# Nanobody substitutions against the endoribonuclease YbeY: a step-by-step review

The target is YbeY, a bacterial endoribonuclease involved in ribosomal RNA processing. The binder is a nanobody, and both chains are numbered sequentially from their first residue shown, so antibody numbering schemes do not apply.

Target, YbeY: MSDNTFSLSSTIAHYPTFPYREMKDAILGKKYELSVAFVGTARAQKLNVAYRQKTYVPNVLSFPLDDAHGEIYLCPEIAYPEAKDFNLTKDGYIAFLFIHGLLHLKGHDHGATMEALEQRYMKRFNIA

Starting nanobody: EVQLVESGGGLVQAGGSLRLSCVASGIISDLDRMAWYRQPPGNERDWVATIHGSLTGYADSVKGRFTVSRDNAKNTLYLQMNSLEPEDTATYYCWDRSNSIWGQGTLVTVSS

A model of the two together, with the target as the first chain:
């Protein structure tokens, strides 16, 4: 009945409601095992230090564990203030960051192809 | 180490246009999370434009006149500035938010 190809956890009280599993399945496929965690600024920074040796507080981190497993960490506290710069709702920007992270896990590099896919999935999932 | 170098500044008359370039060198800026800021003479550094992946955003004072873009094949970020006004006179900086790296700036002077 249930599978274990998608898990979502949070160390913070509130995070946006989106069809995260459906978005993951659309981009990475149903068999890809993804763990998603919503975290506060302190934990986001610690992860960035530990895994990337960077001290800034990231709004999203994507870690490919192997070809079929990955992790995405999202930090709404740092992301929300940035949303207004893009004329997106706070929640819409979180969904963008999730799509962005999924495309990285799929193996895309930044550029025109990834940008087109970002906008295609934004439209597909009605992100604003 | 990533370095950012701005160019394209200069003296232009009001109503004119300029295109600024910001070339990334060294080990990777992929130009994903980038911004343009400007510092008018004697003032603080102000946000101008931001680009993240496919998303762009602009300060109200430049909307409709300025366009941020990039060419990843050339590792270059651009700022197209049209309908320039004397109030646009400033040193313009590019910023790689992901790597926390600033360029050294390029001066734009708009004469009336």
């Amino acid at each position: 009945m249930s599978d274990n190809t998608f898990s979502l956890s949070s160390t913070i009280a509130h995070y946006p409601t989106f069809p995260y599993r459906e978005m993951k399945d659309a981009i990475l496929g149903k068999k890809y095992e993804l763990s998603v965690a919503f975290v506060g600024t302190a934990r986001a920074q610690k992860l960035n230090v530990a895994y990337r040796q960077k001290t800034y507080v990231p709004n999203v981190l994507s870690f490919p564990l192997d070809d079929a497993h990955g992790e995405i960490y999202l930090c709404p506290e740092i992301a929300y203030p940035e949303a207004k710069d893009f004329n997106l709702t706070k929640d819409g920007y979180i969904a963008f960051l999730f799509i962005h992270g999924l495309l990285h896990l799929k193996g895309h590099d930044h550029g025109a192809t990834m940008e087109a896919l970002e906008q295609r999935y934004m439209k597909r999932f009605n992100i604003a | 180490e990533v370095q950012l170098v701005e160019s394209g500044g200069g003296l232009v008359q009001a109503g004119g246009s300029l295109r600024l370039s910001c070339v990334a060198s060294g080990i990777i800026s992929d130009l994903d999370r980038m911004a343009w800021y400007r510092q008018p003479p004697g003032n603080e550094r102000d946000w101008v434009a931001t680009i993240h992946g496919s998303l762009t955003g602009y300060a109200d004072s430049v909307k409709g006149r300025f366009t941020v873009s990039r060419d990843n094949a050339k590792n270059t970020l651009y700022l197209q500035m049209n309908s320039l006004e004397p109030e646009d006179t400033a040193t313009y900086y590019c910023w790689d938010r992901s790597n926390s790296i600033w360029g050294q700036g390029t001066l734009v002077t708009v004469s009336s």

The site on YbeY has a greasy centre, formed by Phe86, Leu88, Tyr93, Phe96 and Leu97. Around it lie acidic residues (Glu82, Asp85, Glu115, Glu118), two histidines (His100, His110) and a loop carrying Lys54, Tyr56 and Asn59. In the starting nanobody, Leu55 of CDR2 sits in the greasy centre with His52 beside it, and Ser54 reaches Glu115, Glu118 and Gln119. Asp30 and Asp32 of CDR1 meet the histidines, while Arg33 and Arg97 pair with Glu82. All of this, structures and outcomes alike, is computed; no experiment has yet tested any of it.

Each step is compared with the reference, meaning the best design so far. The starting nanobody is the first reference.

## Step 1: Arg33→Thr, Thr50→Arg, Ser54→Arg, Tyr58→Leu

In the reference, Arg33 forms a salt bridge with the target's Glu82, Thr50 rests against Phe86, and Ser54 is hydrogen-bonded to Glu118 and Gln119. Tyr58 only grazes Asp85. With all four substitutions, the nanobody is far less likely to bind, by the model, which finds no reliable placement for it. The reference stands. Arg54 is much larger than the closely held serine and may not fit, but the four changes cannot be separated.

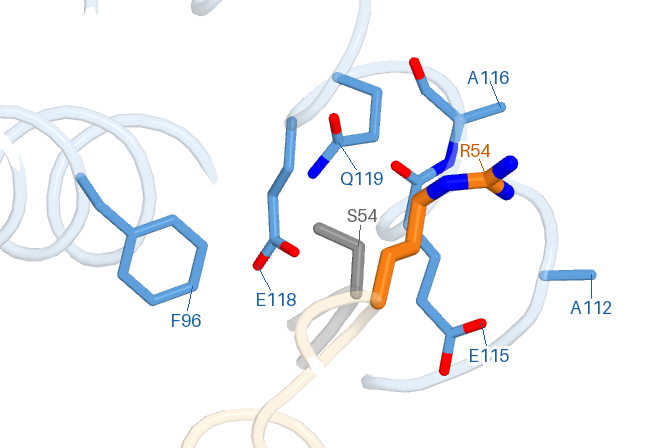
Ser54→Arg, with the old side chain in gray, the new one in orange and target residues in blue, including Glu115, Glu118 and Gln119; the variant is laid onto the earlier pose. Throughout, dashed lines are the polar contacts of just the one model drawn; a bond that most other predictions lack is treated as absent in the text.

## Step 2: Asp32→Ser, Ser54→Asp

Asp32 hydrogen-bonds to His100 and His110 of the target. Ser54 touches Glu115, Glu118 and Gln119. Predicted binding is sharply reduced by this pair, again without a trustworthy pose, and the reference is kept. Asp54 would bring negative charge towards two glutamates, a likely source of repulsion, though the loss of Asp32 may matter as much.

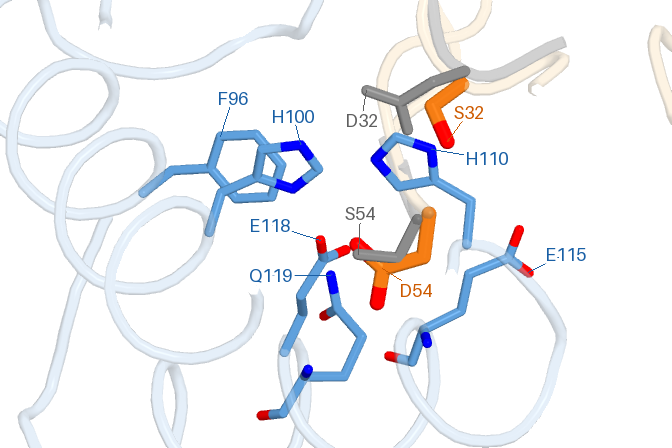
Ser54→Asp and Asp32→Ser, laid onto the earlier pose, near His100, His110, Glu115, Glu118 and Gln119.

## Step 3: Leu55→His

Leu55 lies against Phe86, Leu88, Tyr93 and Phe96, the heart of the greasy patch. Changed alone to histidine, it leaves the modelled interaction drastically weaker, with no dependable arrangement of the two proteins. The reference does not change. Histidine is more polar than leucine, which probably suits these surroundings poorly.

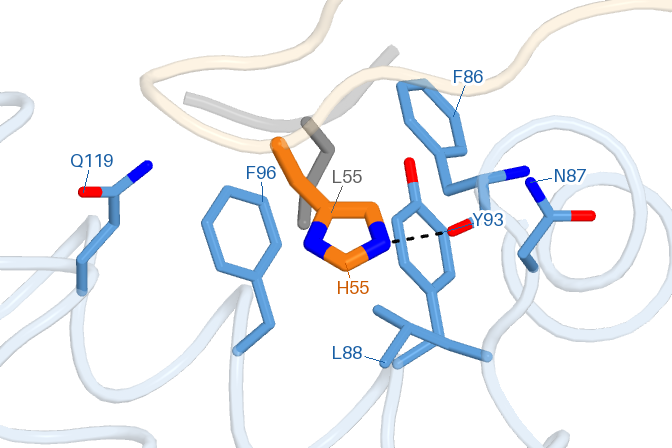
Leu55→His beside Phe86, Leu88, Tyr93 and Phe96.

## Step 4: Tyr58→Gln, Ser100→Leu

Both positions are peripheral: Tyr58 comes only lightly near Asp85, and Ser100 has no lasting partner on the target. Predicted binding is essentially unchanged, so the reference stays in place. Gln58 still just brushes Asp85, and Leu100 makes slight contact with Tyr56. Little was at stake at either position, which probably explains the result.

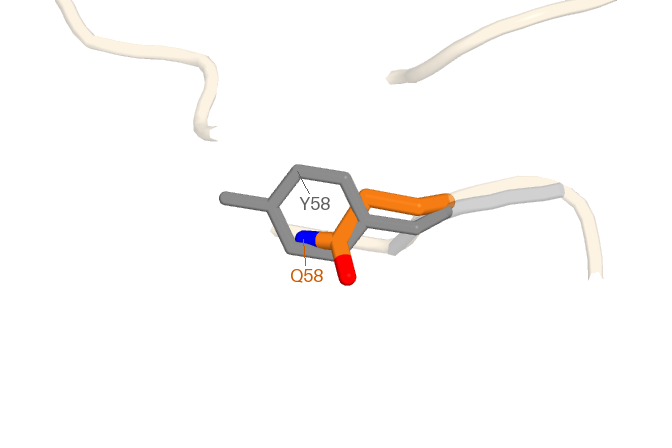
Tyr58→Gln, with no target residue close enough to be drawn.

## Step 5: Asp32→Tyr, Gly57→Ile

Asp32 holds its hydrogen bonds to His100 and His110, while Gly57 skims Asp85 and Phe86. The substituted nanobody is much less likely to bind, by the model, and its position on YbeY is no longer defined. The earlier reference remains. Both new side chains are bulkier than the old ones, so crowding is a reasonable suspicion, but the pair does not show which one matters.

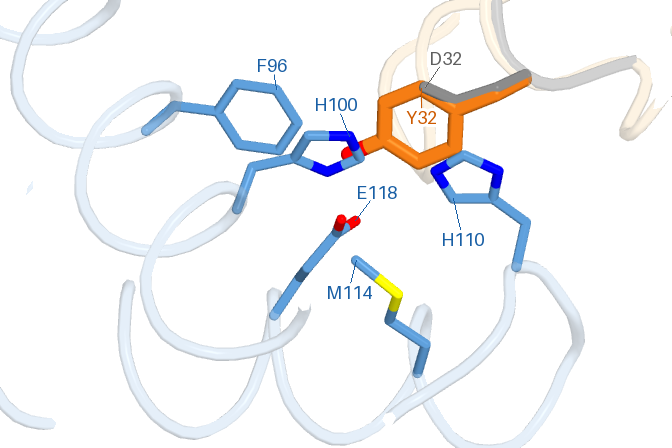
Asp32→Tyr, laid onto the earlier pose, near Phe96, His100 and His110.

## Step 6: Leu55→Gly, Tyr58→Ser, Arg97→Lys, Ser98→Val

Leu55 fills the greasy patch and Arg97 makes a salt bridge with Glu82. Tyr58 and Ser98 have only light contact, with Asp85 and Tyr56 respectively. Together the four substitutions cause a large drop in predicted binding and leave no credible pose; the reference is retained. Glycine has no side chain with which to replace leucine's contacts, a plausible contributor within a group that cannot be untangled.

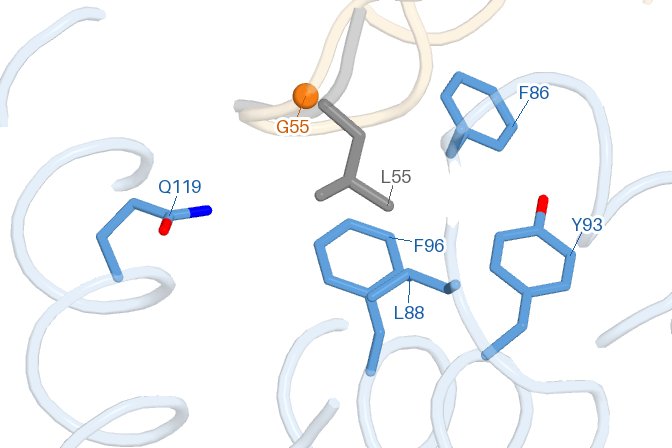
Leu55→Gly, laid onto the earlier pose, with Phe86, Leu88, Tyr93 and Phe96.

## Step 7: Asp32→His

Here Asp32, the partner of His100 and His110, is replaced on its own. The modelled interaction becomes very much weaker, and the binding position is lost. The reference is unchanged. Histidine lacks the negative charge of aspartate, and that charge probably suits two neighbouring histidines better than a third histidine does.

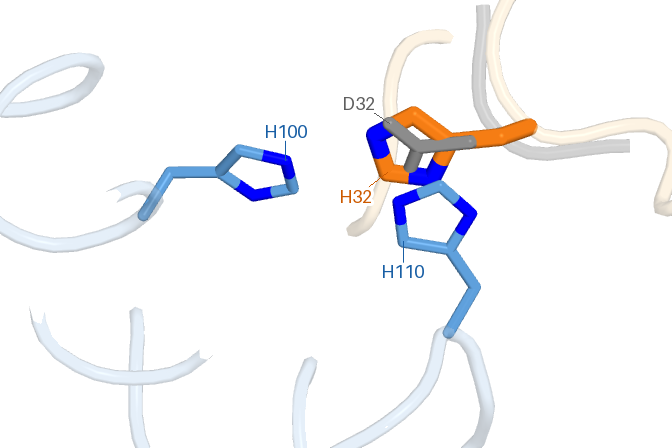
Asp32→His facing His100 and His110.

## Step 8: Arg97→Lys

Arg97 of CDR3 lies against Glu82 and forms a salt bridge with it. Exchanged for lysine, it gives a design about as likely to bind as before, by the model, and the reference carries on. Lys97 has only faint contact with Glu82. The positive charge is kept, and Arg33 also pairs with Glu82 in the reference, which may be why the weaker contact costs so little.

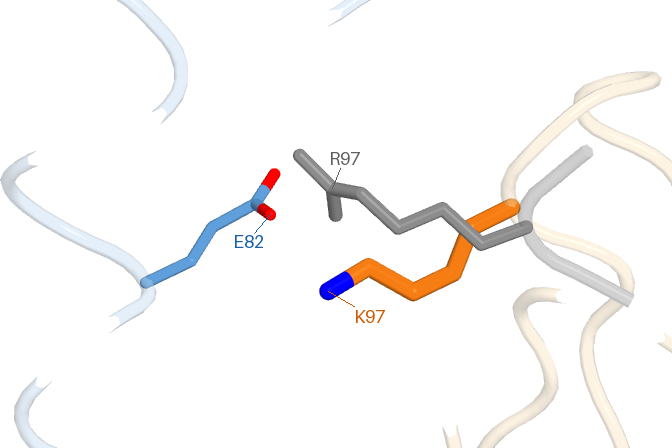
Arg97→Lys next to Glu82.

## Step 9: Gly53→Pro

Gly53 makes only slight contact with Phe96, His100, Glu115 and Glu118. With proline there, predicted binding is reduced, though a pose survives; the reference holds. Pro53 now leans on His100 and His110. Asp30 trades its hydrogen bond to His110 for a salt bridge with Arg52, and Asp32 loses its bond to His100. The bulkier proline may be displacing the CDR1 contacts.

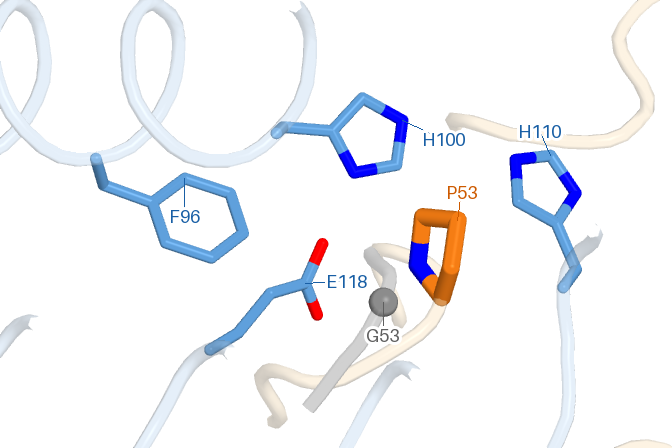
Gly53→Pro near Phe96, His100, His110 and Glu118.

## Step 10: Asp32→Glu, Leu55→Met, Tyr58→Arg, Ser100→Met

Asp32 bonds to the two histidines and Leu55 occupies the greasy patch; Tyr58 and Ser100 contribute little. The combination is far less likely to bind, by the model, with no consistent placement, so the reference is not replaced. Glu32 keeps the charge and Met55 stays nonpolar, so only differences in size and shape remain as suspects at those two positions. The contacts do not settle the matter.

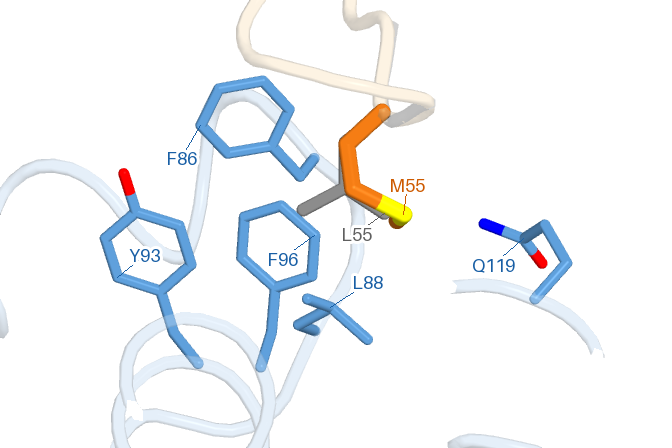
Leu55→Met among Phe86, Leu88, Tyr93 and Phe96.

## Step 11: Gly57→His

Gly57 sits close to Asp85 and Phe86 but scarcely contacts them. This single substitution brings a severe fall in predicted binding, and the model cannot place the nanobody with any certainty. The reference remains as it was. A large side chain in place of none probably crowds this spot.

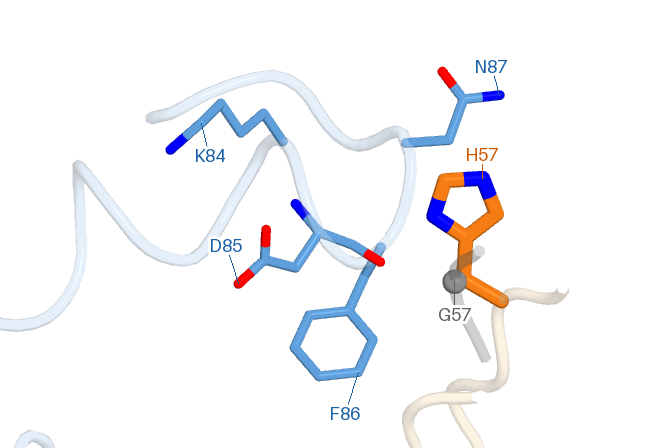
Gly57→His near Lys84, Asp85 and Phe86.

## Step 12: Leu55→Phe, Tyr58→Arg

Leu55 touches Phe86, Leu88, Tyr93 and Phe96, and Tyr58 grazes Asp85. Changing both makes the modelled interaction far weaker and its geometry unresolved; the reference persists. Phenylalanine is nonpolar too, but larger than leucine, so it may not fit the same space. Arg58 could also share the blame.

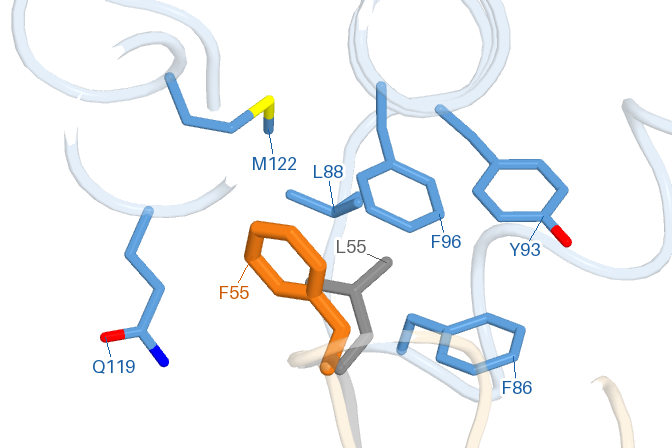
Leu55→Phe with Phe86, Leu88, Tyr93 and Phe96.

## Step 13: His52→Phe, Gly53→Ala

His52 lies on Phe86 and Phe96 and hydrogen-bonds to Tyr93; Gly53 has only light contacts. With both substitutions, predicted binding is improved, and this design becomes the new reference. Phe52 now covers Phe86, Tyr93, Phe96 and Leu97, while Ala53 rests on Phe96. Asp32 loses its hydrogen bonds to His100 and His110, and Arg33 gains one to the backbone of Val57. A nonpolar aromatic ring probably suits the greasy patch better than histidine, though alanine's share is unknown.

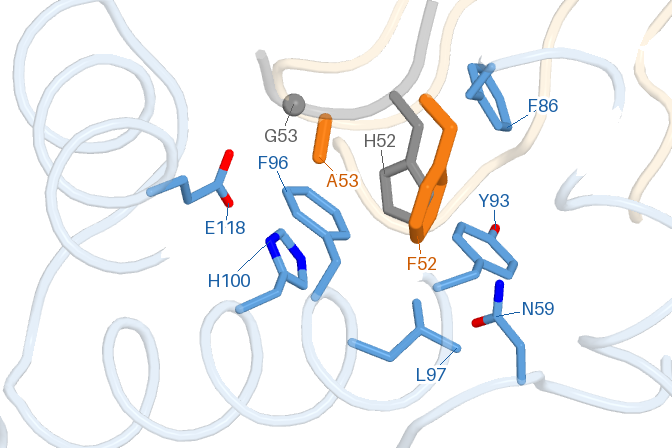
His52→Phe and Gly53→Ala around Phe86, Tyr93, Phe96 and Leu97.

## Step 14: Ser98→Leu

In the new reference, Ser98 of CDR3 rests against Tyr56. Leucine in its place leaves predicted binding much the same, and the reference is not updated. Leu98 still lies on Tyr56, but Asn99 no longer does, and Arg33 swaps its contact with the Val57 backbone for a hydrogen bond to Asn59. The added nonpolar bulk seems to bring no net gain.

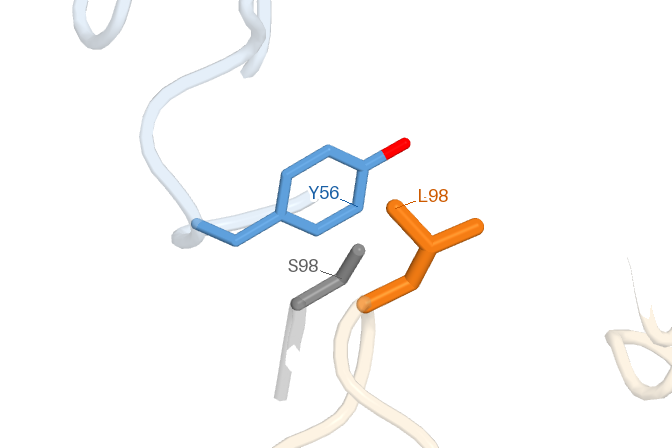
Ser98→Leu beside Tyr56.

## Step 15: Arg33→Lys, Ser54→Ile, Leu55→Ile, Gly57→Asp

Arg33 pairs with Glu82, Ser54 hydrogen-bonds to Glu118 and Gln119, Leu55 fills the greasy patch and Gly57 lies near Asp85. The four substitutions together make binding far less likely, by the model, and no firm pose emerges. The step 13 design is still the reference. Ile54 cannot replace the serine side chain's hydrogen bonds, and Asp57 adds negative charge near Asp85; either could contribute, and neither is isolated.

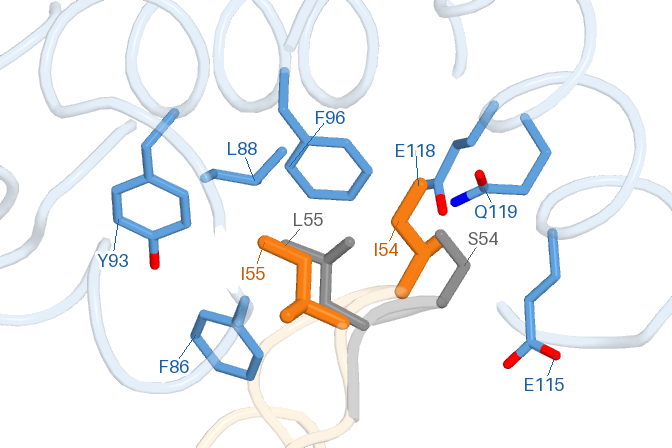
Leu55→Ile and Ser54→Ile, laid onto the earlier pose, near Phe86, Phe96, Glu115, Glu118 and Gln119.

## Step 16: Asp30→Glu, Leu31→Glu, Ser54→Gly, Asn99→Lys

Asp30 hydrogen-bonds to His104 and lies on His110, Ser54 holds Glu118 and Gln119, and Asn99 rests on Tyr56. Leu31 has only passing contacts. This set is less likely to bind, by the model, although the pose holds, and the reference stays. Glu31 gains hydrogen bonds to His100 and His104, but Glu30 has only faint contacts and Lys99 has no stable one. Gly54 keeps backbone hydrogen bonds alone, so the missing serine side chain may be part of the cost.

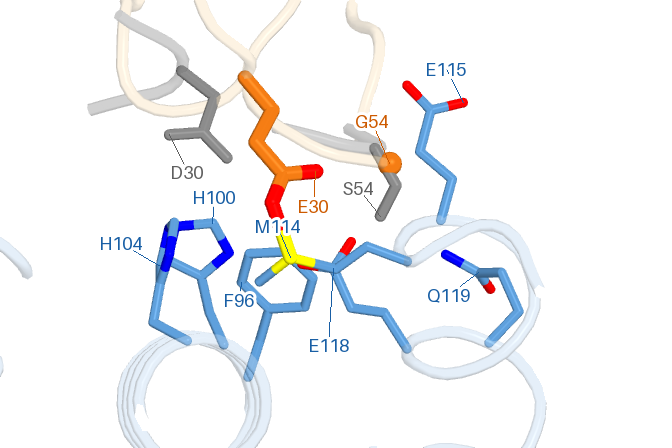
Ser54→Gly and Asp30→Glu near His100, His104, Glu118 and Gln119.

## Step 17: Ser98→Asn

Ser98 again starts from its place against Tyr56. Changed alone to asparagine, it gives a stronger modelled interaction, and the result is adopted as the reference. Asn98 keeps the contact and adds a hydrogen bond to Tyr56, while Phe52 now also reaches His100. Asp30 loses its contacts with His104 and His110, and Asn99 leaves Tyr56. Asparagine's polar side chain probably suits the tyrosine better than leucine's nonpolar one.

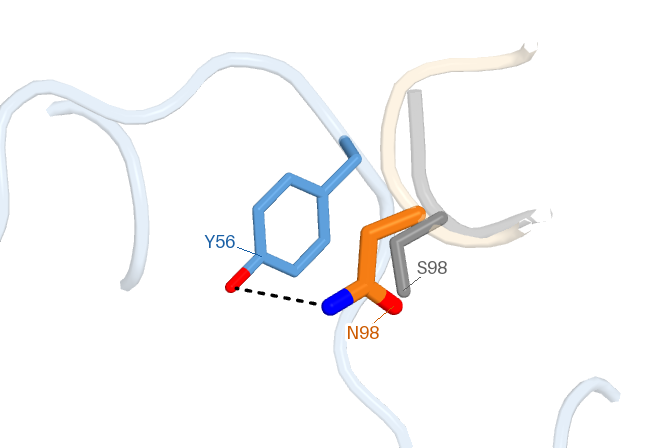
Ser98→Asn beside Tyr56.

## Step 18: Ile28→Asp, Leu31→Glu, Asp32→His, Arg33→Val

In this reference, Ile28, Leu31 and Asp32 have little or no contact with the target, whereas Arg33 touches Asn59 and forms a salt bridge with Glu82. The four CDR1 substitutions improve predicted binding, and the design is carried forward. Glu31 rests on His110, as Asp30 now does again, and His32 hydrogen-bonds to Tyr56. Val33 has only light contacts, and Asp28 has none that last. Acidic residues near His110 are a plausible help, but no single change can be credited.

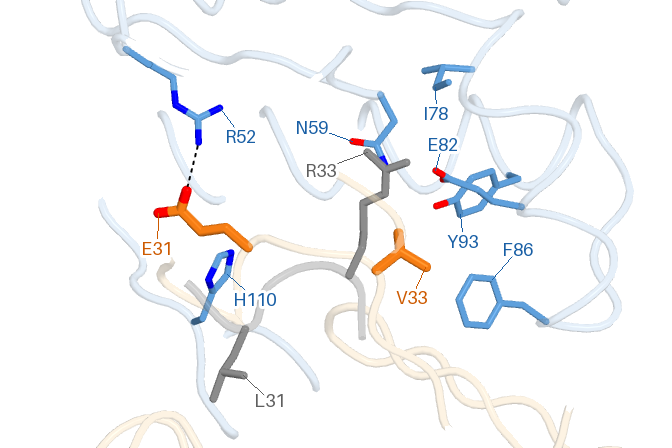
Arg33→Val and Leu31→Glu near Asn59, Glu82, Phe86, Tyr93 and His110.

## The overall best design

The design from step 18 is the best overall, and by the model it is far more likely to bind than the starting nanobody. It combines the substitutions of steps 13, 17 and 18, and its predicted interface is confident.

Final nanobody: EVQLVESGGGLVQAGGSLRLSCVASGIDSDEHVMAWYRQPPGNERDWVATIFASLTGYADSVKGRFTVSRDNAKNTLYLQMNSLEPEDTATYYCWDRNNSIWGQGTLVTVSS

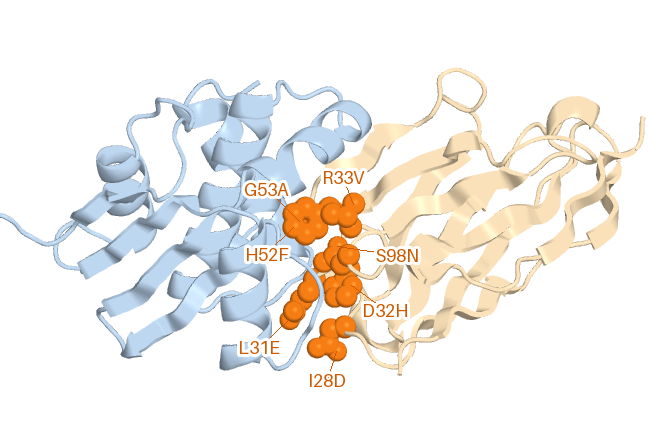
The whole final complex, with YbeY in pale blue, the nanobody in pale orange and the side chains that differ from the start as orange spheres.

## What this target wants from a binder

The predictions favor a CDR2 that presses nonpolar side chains into the greasy patch. Leucine is the safest choice at position 55: histidine fails there alone, and glycine, methionine, phenylalanine and isoleucine all fail in combinations. Phenylalanine at 52 looks favorable, though it was tried only with Ala53. At position 53, alanine is tolerated in that pairing, while proline is unfavorable.

Beside the patch, a small polar serine at 54 is preferred for Glu118 and Gln119; every set that replaces it does worse, though none isolates it. Position 57 is best left as glycine, since histidine alone is very damaging.

In CDR3, asparagine at 98 suits Tyr56 better than serine or leucine. A positive charge at 97 faces Glu82, and lysine serves about as well as arginine there. Positions 58 and 100 tolerate at least glutamine and leucine, respectively.

CDR1 depends on its context. Acidic residues at 30 and 31 can meet His110, yet Glu31 appears in both a weaker set and a stronger one. His32 fails alone in the starting nanobody but is accepted later, alongside three other changes and after Asp32 has lost its hydrogen bonds. Arg33 can give way to valine in that same set, while Arg97 still holds Glu82. The predictions therefore favor testing CDR1 changes against the current CDR2 and CDR3, rather than carrying over verdicts from an earlier design.